The target is the transcriptional repressor NrdR from Heyndrickxia coagulans.

Target sequence: MEETPLIVVKKDGNREEFNREKILRGLIKACEKRPVSLDQLEKISMEIEKEIRRQGYTEVSSTLIGEMVMDRLSKVDEVAYVRFASVYRQFKDLNVFLDELKELLNKNA

Starting minibinder: NLSEEEIEALKKKFKKEIREAKSAGNTRKALKILIKYLEYLKKNISDKAELAKVAFEFLNIFLEIKTEQ

The predicted pose of the binder on its target:
Amino acid sequence: MEETPLIVVKKDGNREEFNREKILRGLIKACEKRPVSLDQLEKISMEIEKEIRRQGYTEVSSTLIGEMVMDRLSKVDEVAYVRFASVYRQFKDLNVFLDELKELLNKNA
Amino acid sequence: NLSEEEIEALKKKFKKEIREAKSAGNTRKALKILIKYLEYLKKNISDKAELAKVAFEFLNIFLEIKTEQ
């Protein structure tokens, strides 16, 4: 029996099939103008997929995926992290965004 | 609230500070400067929509300035 496809539940409630290439495209966009290789981004996308599938999820929130991306980017390029976080949070709550930036500084101290 | 002239003056000062930090390779200082200015904007712009718009403008300046020249 084939396992159920992995489903991503977006913030608006819409559902779509998990697609590692979408993660990779988001990483490439976030790293625009940054000295981060495509190989590093491919590795990040593969590690995220591997971790999600290892957990055995049939559904995963786009929020969880975004947090996994931000965690990896914070260790690779802080400016790319800020770019991704600004899009991911939709910049609706400046307090949340500021808290994340302060956490970024503490993580990479 | 901040006038458009005051906001432009802040952008000019912010841009100079970010450029200096990034040219020195000091990304952590650049992030501290970004936080400082965003907190100032939050304190001084009461309209949430205007705050979001202006804060995003400062973020774009931060992202567009190259780390080294």

All structures and outcomes here are computed, and none has been checked by experiment.

## Round 1

A55G, L59F and F62G altered the binder's third helix, where A55 touched target F91 and L94, L59 touched S86 and F97, and F62 touched V79 and V82. Relative to the starting design, the variant was predicted to bind worse and was dropped. It could not be placed reliably on the target. The glycines may have cost both packing and helix stability, though no single substitution could be blamed.

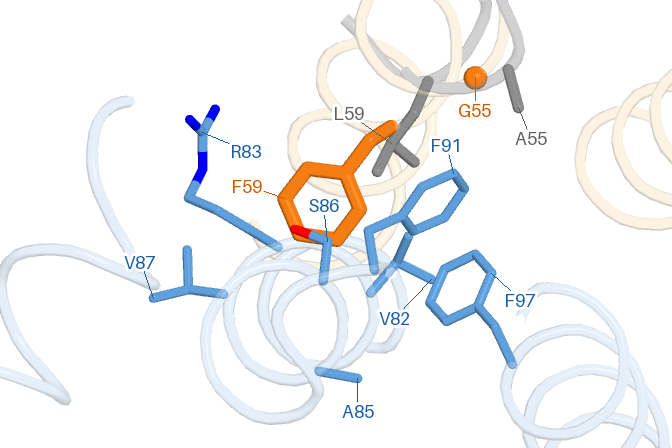
L59F and A55G near target S86, F91 and F97, with the variant laid onto the earlier design's pose (old side chains gray, new orange, target blue). The close-ups each come from a single predicted structure, whose polar contacts are dashed; only those that persist from model to model count as bonds in the text.

## Round 2

I35W enlarged a second-helix residue that lay against target L101 and K102. The variant tied with the starting design on predicted affinity and was not kept. Tryptophan added packing and a backbone hydrogen bond at target L98, but binder E39 lost its salt bridge to target K102 and other packing shifted. Gains and losses plausibly cancelled.

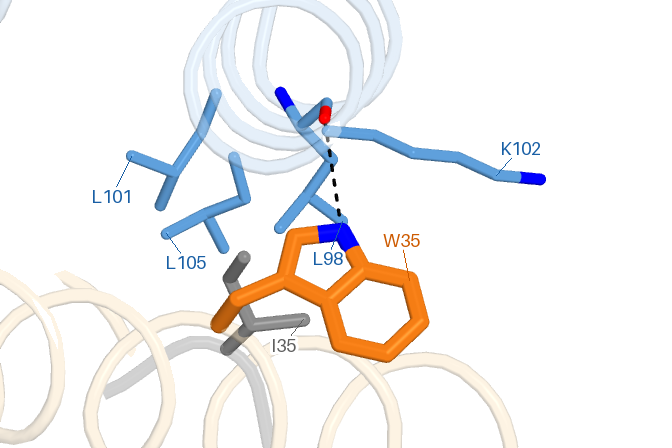
I35W beside target L98, L101 and K102.

## Round 3

T27G removed a second-helix side chain that rested on target E78. The modelled grip stayed about as it was, and the starting design remained. The variant's placement was uncertain, so this was weak evidence that the threonine was dispensable.

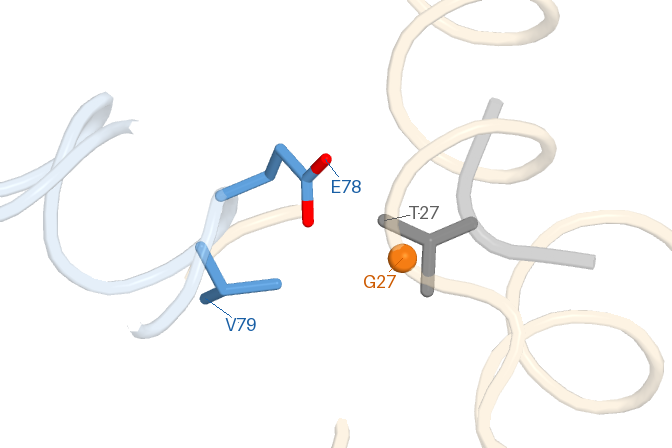
T27G near target E78 and V79.

## Round 4

K66M replaced a lysine, late in the third helix, that had no stable target contact. With it, predicted affinity rose sharply, and this became the best design so far. Methionine packed against target V79 and its backbone hydrogen-bonded to target R34, while binder L59 gained contact with target F91. A flexible, nonpolar side chain likely suited the valine better than a charged one, which is costly to bury.

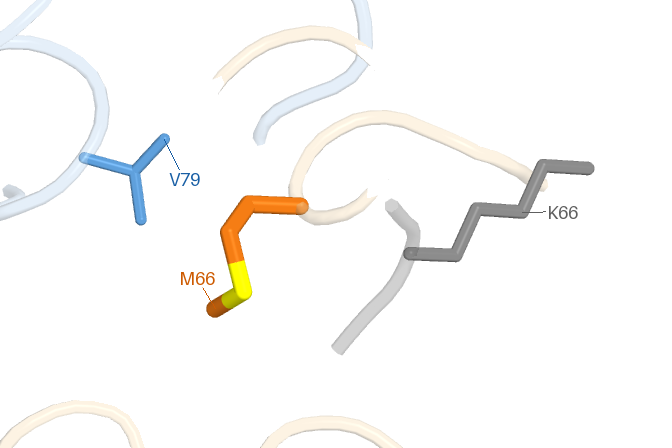
K66M beside target V79.

## Round 5

L51V, L59N and L63F changed three third-helix leucines: L51 touched target L94, L59 touched S86, F91 and F97, and L63 touched V82 and R83. The affinity prediction came back lower, and the set was dropped. V51 only grazed target L94, N59 hydrogen-bonded to S86 but left F91, and F63 exchanged V82 for V79. The new hydrogen bond perhaps could not repay the lost hydrophobic packing.

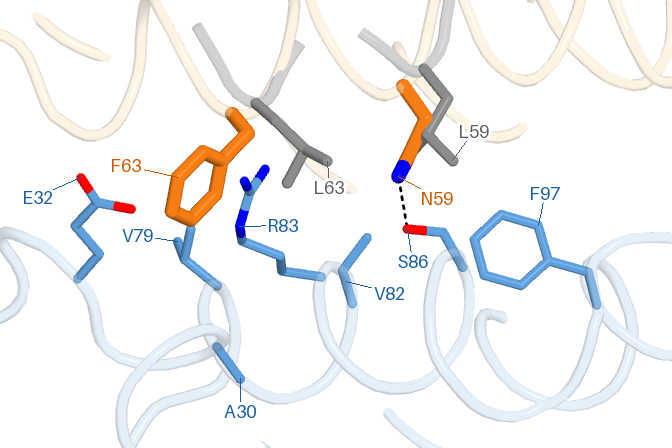
L59N and L63F among target V79, V82, R83, S86 and F97.

## Round 6

R28Y, E39L and Q69N came together. In the second helix, R28 touched target L105 and A109 and hydrogen-bonded to the L105 backbone, while E39 touched L98 and formed a salt bridge with K102. Terminal Q69 brushed target K33. Relative to the best design so far, the variant was expected to bind worse and was set aside. Y28 and L39 kept their packing but lost the polar links, a possible cause, and N69 made no lasting contact.

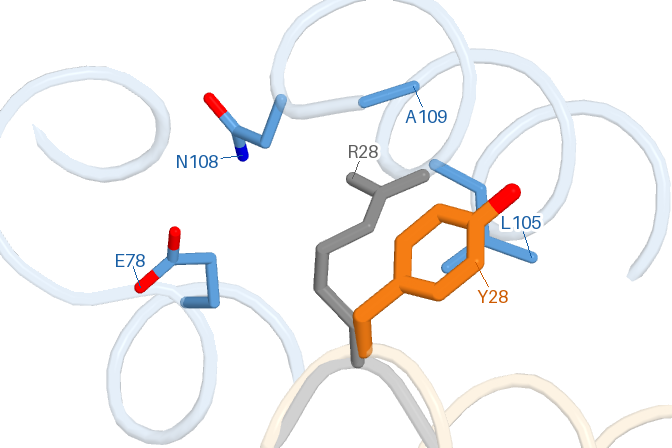
R28Y near target L105 and A109.

## Round 7

F56H changed a third-helix ring that leaned on target F91. Against the best design so far, it tied on predicted affinity and was not adopted. Histidine kept the contact, suggesting that a smaller, more polar ring served equally well.

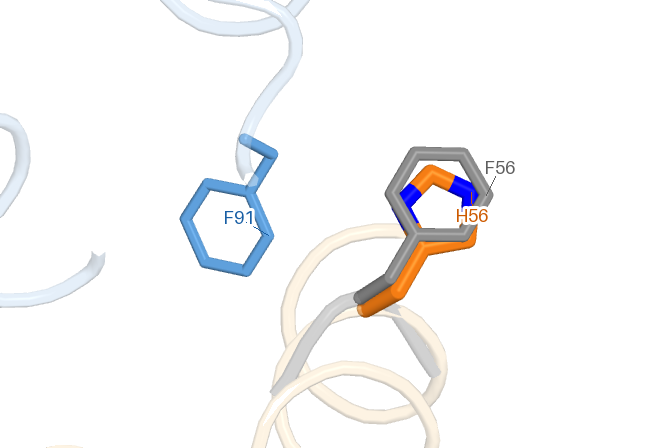
F56H beside target F91.

## Round 8

L31M, E39F and A55G spanned both binding helices. L31 touched target E78 and L105, E39 engaged L98 and K102, and A55 sat against F91 and L94. The modelled grip loosened greatly, and the set was discarded. M31 traded target E78 for V82, F39 touched K102 without a salt bridge, and G55 lost L94 and scarcely reached F91. Glycine may have left a gap and weakened the helix, although its effect was never isolated.

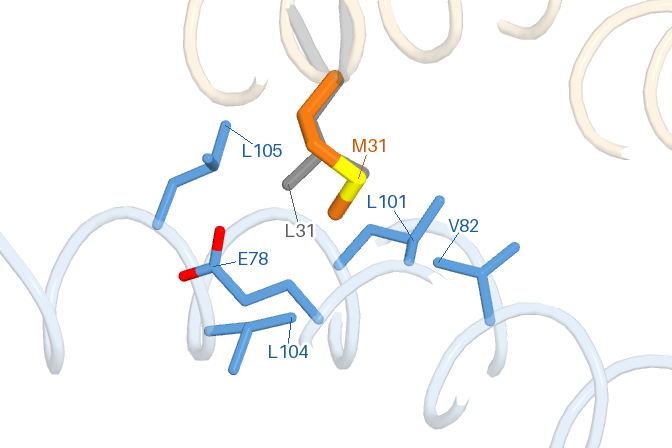
L31M among target E78, V82 and L105.

## Round 9

F56I, M66Y and T67N altered the third helix, where F56 touched target F91, M66 engaged V79 and R34, and T67 now hydrogen-bonded to R83. Predicted affinity fell, so none was retained. I56 and Y66 kept their partners, while N67 gave up its bond to target R83 and rested on K33. That loss, or a poorer fit of the rigid tyrosine, might have been responsible.

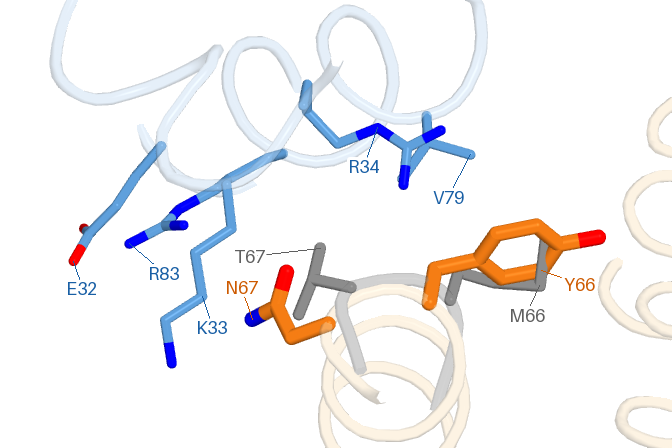
T67N and M66Y near target K33, R34, V79 and R83.

## Round 10

L31I and Y40H in the second helix were combined with F56H. L31 touched target E78 and L105, Y40 had no consistent partner, and F56 touched F91. The prediction showed improved affinity, and all three were carried forward. I31 packed against target V82 and L105, H40 stayed off the target, and H56 kept F91. Binder R28 gained a salt bridge to target E78 and contact with N108, while binder I35 lost touch with L105.

Since F56H alone had been neutral, repacking around the branched isoleucine was a plausible cause, though Y40H could not be excluded. Reaching target V82 was no guarantee, as M31 had done that too.

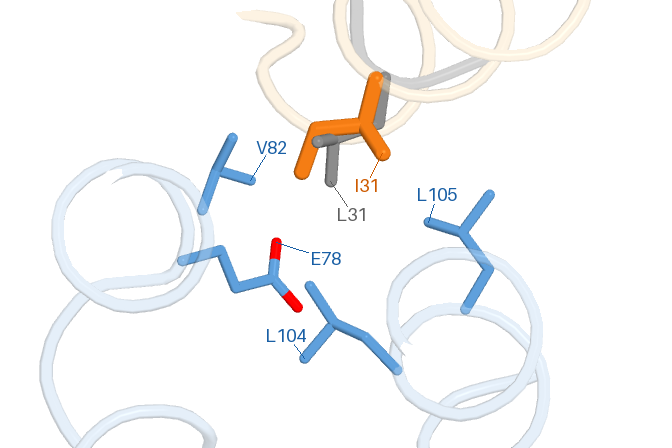
L31I among target E78, V82 and L105.

## Round 11

E50Y replaced a third-helix glutamate with no regular target contact. Relative to the best design so far, it was predicted to bind about the same and was left out. Tyrosine found no partner either, so its ring presumably added nothing to the interface.

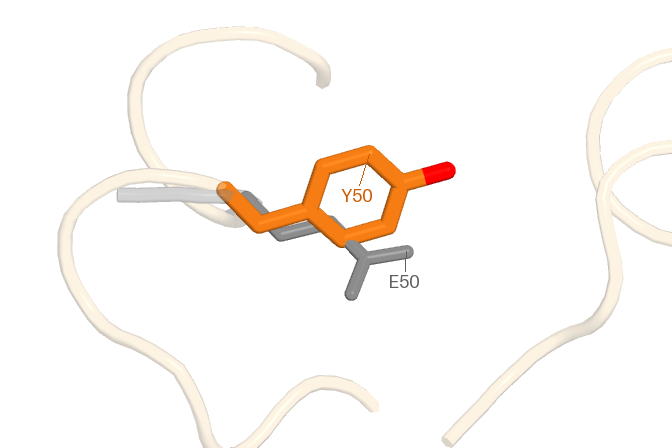
E50Y, with no target residue close enough to draw.

## Round 12

T27V, R28G and L34A changed the second helix. T27 skimmed target E78 and V79, R28 bonded to E78 and the L105 backbone and touched N108, and L34 lay against L101. The variant lost to the best design so far on predicted affinity and was dropped. V27 packed against target E78, but G28 kept only glancing contacts, A34 no longer reached L101, and binder I31 slipped from V82 to E78. The two truncations probably removed more than valine supplied.

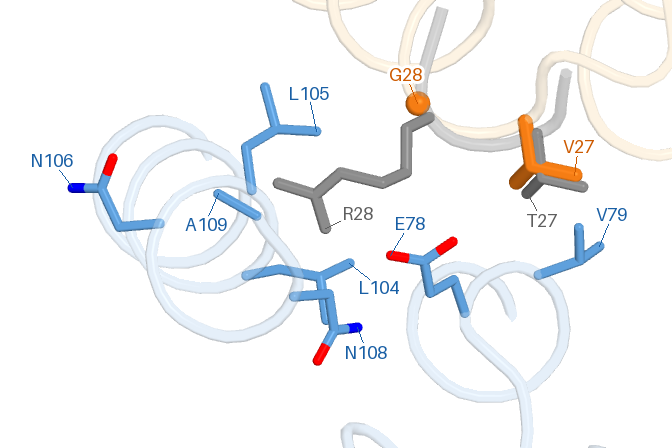
R28G and T27V near target E78, V79, L105 and N108.

## Round 13

E39M and K42H altered the far end of the second helix, where E39 engaged target L98 and K102, and K42 touched L94 and hydrogen-bonded to N95. The modelled grip was about unchanged, and neither was kept. M39 retained target L98 without the salt bridge, while H42 preserved lysine's contacts and added packing against N95. The salt bridge therefore seemed dispensable, unless histidine compensated for it.

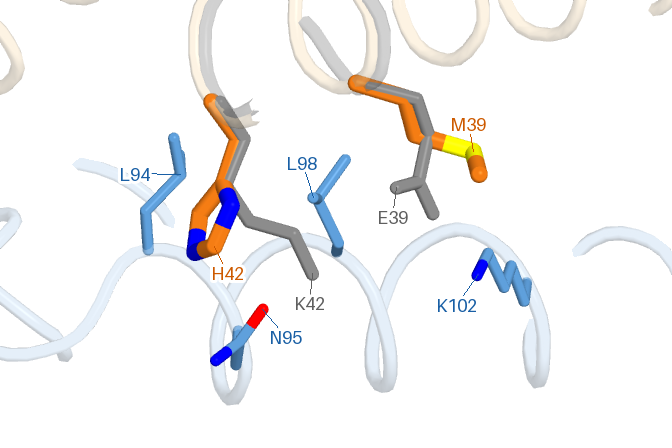
K42H and E39M near target L94, N95, L98 and K102.

## Round 14

R28Q and A52L changed one residue in each binding helix. R28 was linked to target E78, L105 and N108, whereas A52 only brushed F91. Predicted affinity rose, and both entered the best design so far. Q28 hydrogen-bonded to target E78 and the N108 backbone while staying against L105, and L52 reached K92. Glutamine apparently preserved the polar anchoring that tyrosine and glycine had lacked, and leucine extended the packing. Either could have driven the gain.

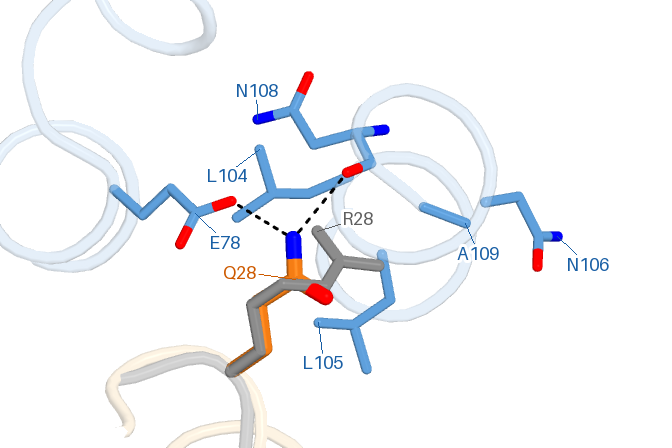
R28Q among target E78, L105 and N108.

## Round 15

A49G trimmed a residue early in the third helix that had no stable target contact. The affinity prediction was essentially flat, and alanine stayed. Glycine made no contact either, and binder K42 lost its packing against target L94 at no evident cost. Lying outside the interface probably made this glycine tolerable.

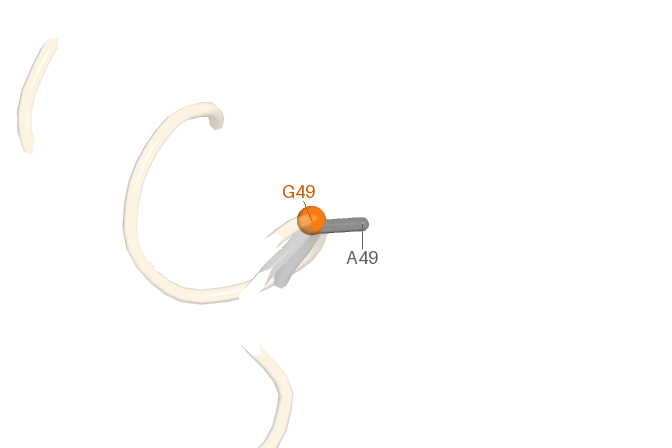
A49G, with no target residue near enough to draw.

## Round 16

F62L and M66W changed third-helix neighbours, with F62 on target V82 and M66 engaging V79 and R34. Relative to the best design so far, the variant was predicted to bind far worse and was rejected. W66 kept methionine's partners, but L62 lost steady contact. Binder K42 and L59 also came away from target L94 and F91, respectively. Leucine may have been too short, or tryptophan bulky enough to displace the helix.

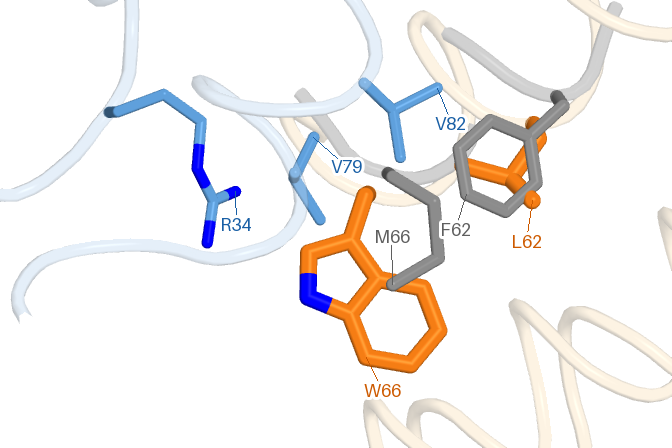
M66W and F62L near target R34, V79 and V82.

## Round 17

K32R and K48N replaced two lysines: K32, in the second helix, lay against target L105, while K48, in the third, had no lasting partner. The variant tied with the best design so far on predicted affinity and was not adopted. R32 kept the contact, probably through a similar aliphatic stem, and N48 stayed clear of the target.

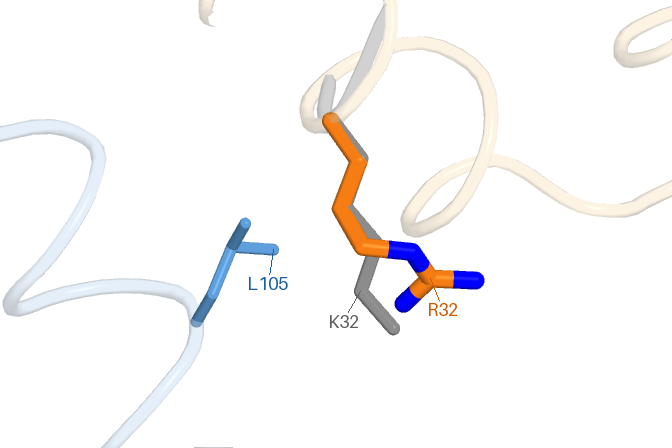
K32R beside target L105.

## What the target wants

The best design overall came from round 14 and carried R28Q, L31I, Y40H, A52L, F56H and K66M. It was predicted to bind far better than the start, with a confidently modelled interface.

Final sequence: NLSEEEIEALKKKFKKEIREAKSAGNTQKAIKILIKYLEHLKKNISDKAELLKVAHEFLNIFLEIMTEQ

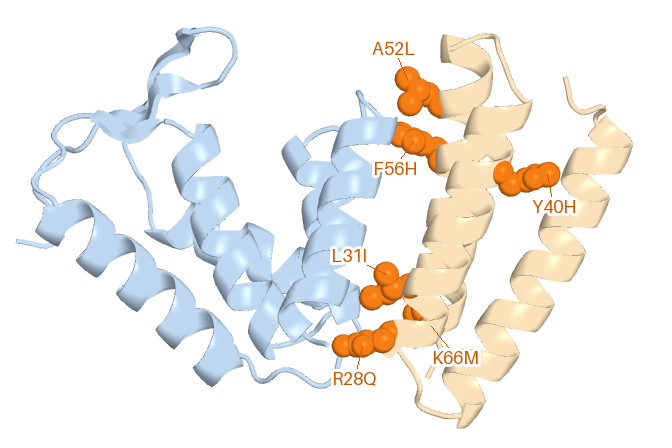
The final complex, with the target pale blue, the binder pale orange and side chains differing from the start as orange spheres.

The predictions favored two helices covering a largely hydrophobic surface. Binder I31, L34, I35 and L38 covered target V82, F97, L98, L101 and L105, while binder L51, A55, L59, F62 and L63 lay along target V82, R83, F91, L94 and F97. Methionine at binder position 66, against target V79, gave the only gain traceable to one substitution. At the edges, the favored binder had a hydrogen-bonding side chain at 28 for target E78 and the nearby backbone, leucine at 52 beside target K92, either tested ring at 56, and lysine or histidine at 42 for target N95.

The predictions argued against shrinking binder positions 34, 51, 55 or 62, replacing leucine at 59, putting glycine or tyrosine at 28, and placing large rings at 66, although all these warnings came from combined substitutions. Changes at the non-contacting positions 48 to 50 made little predicted difference.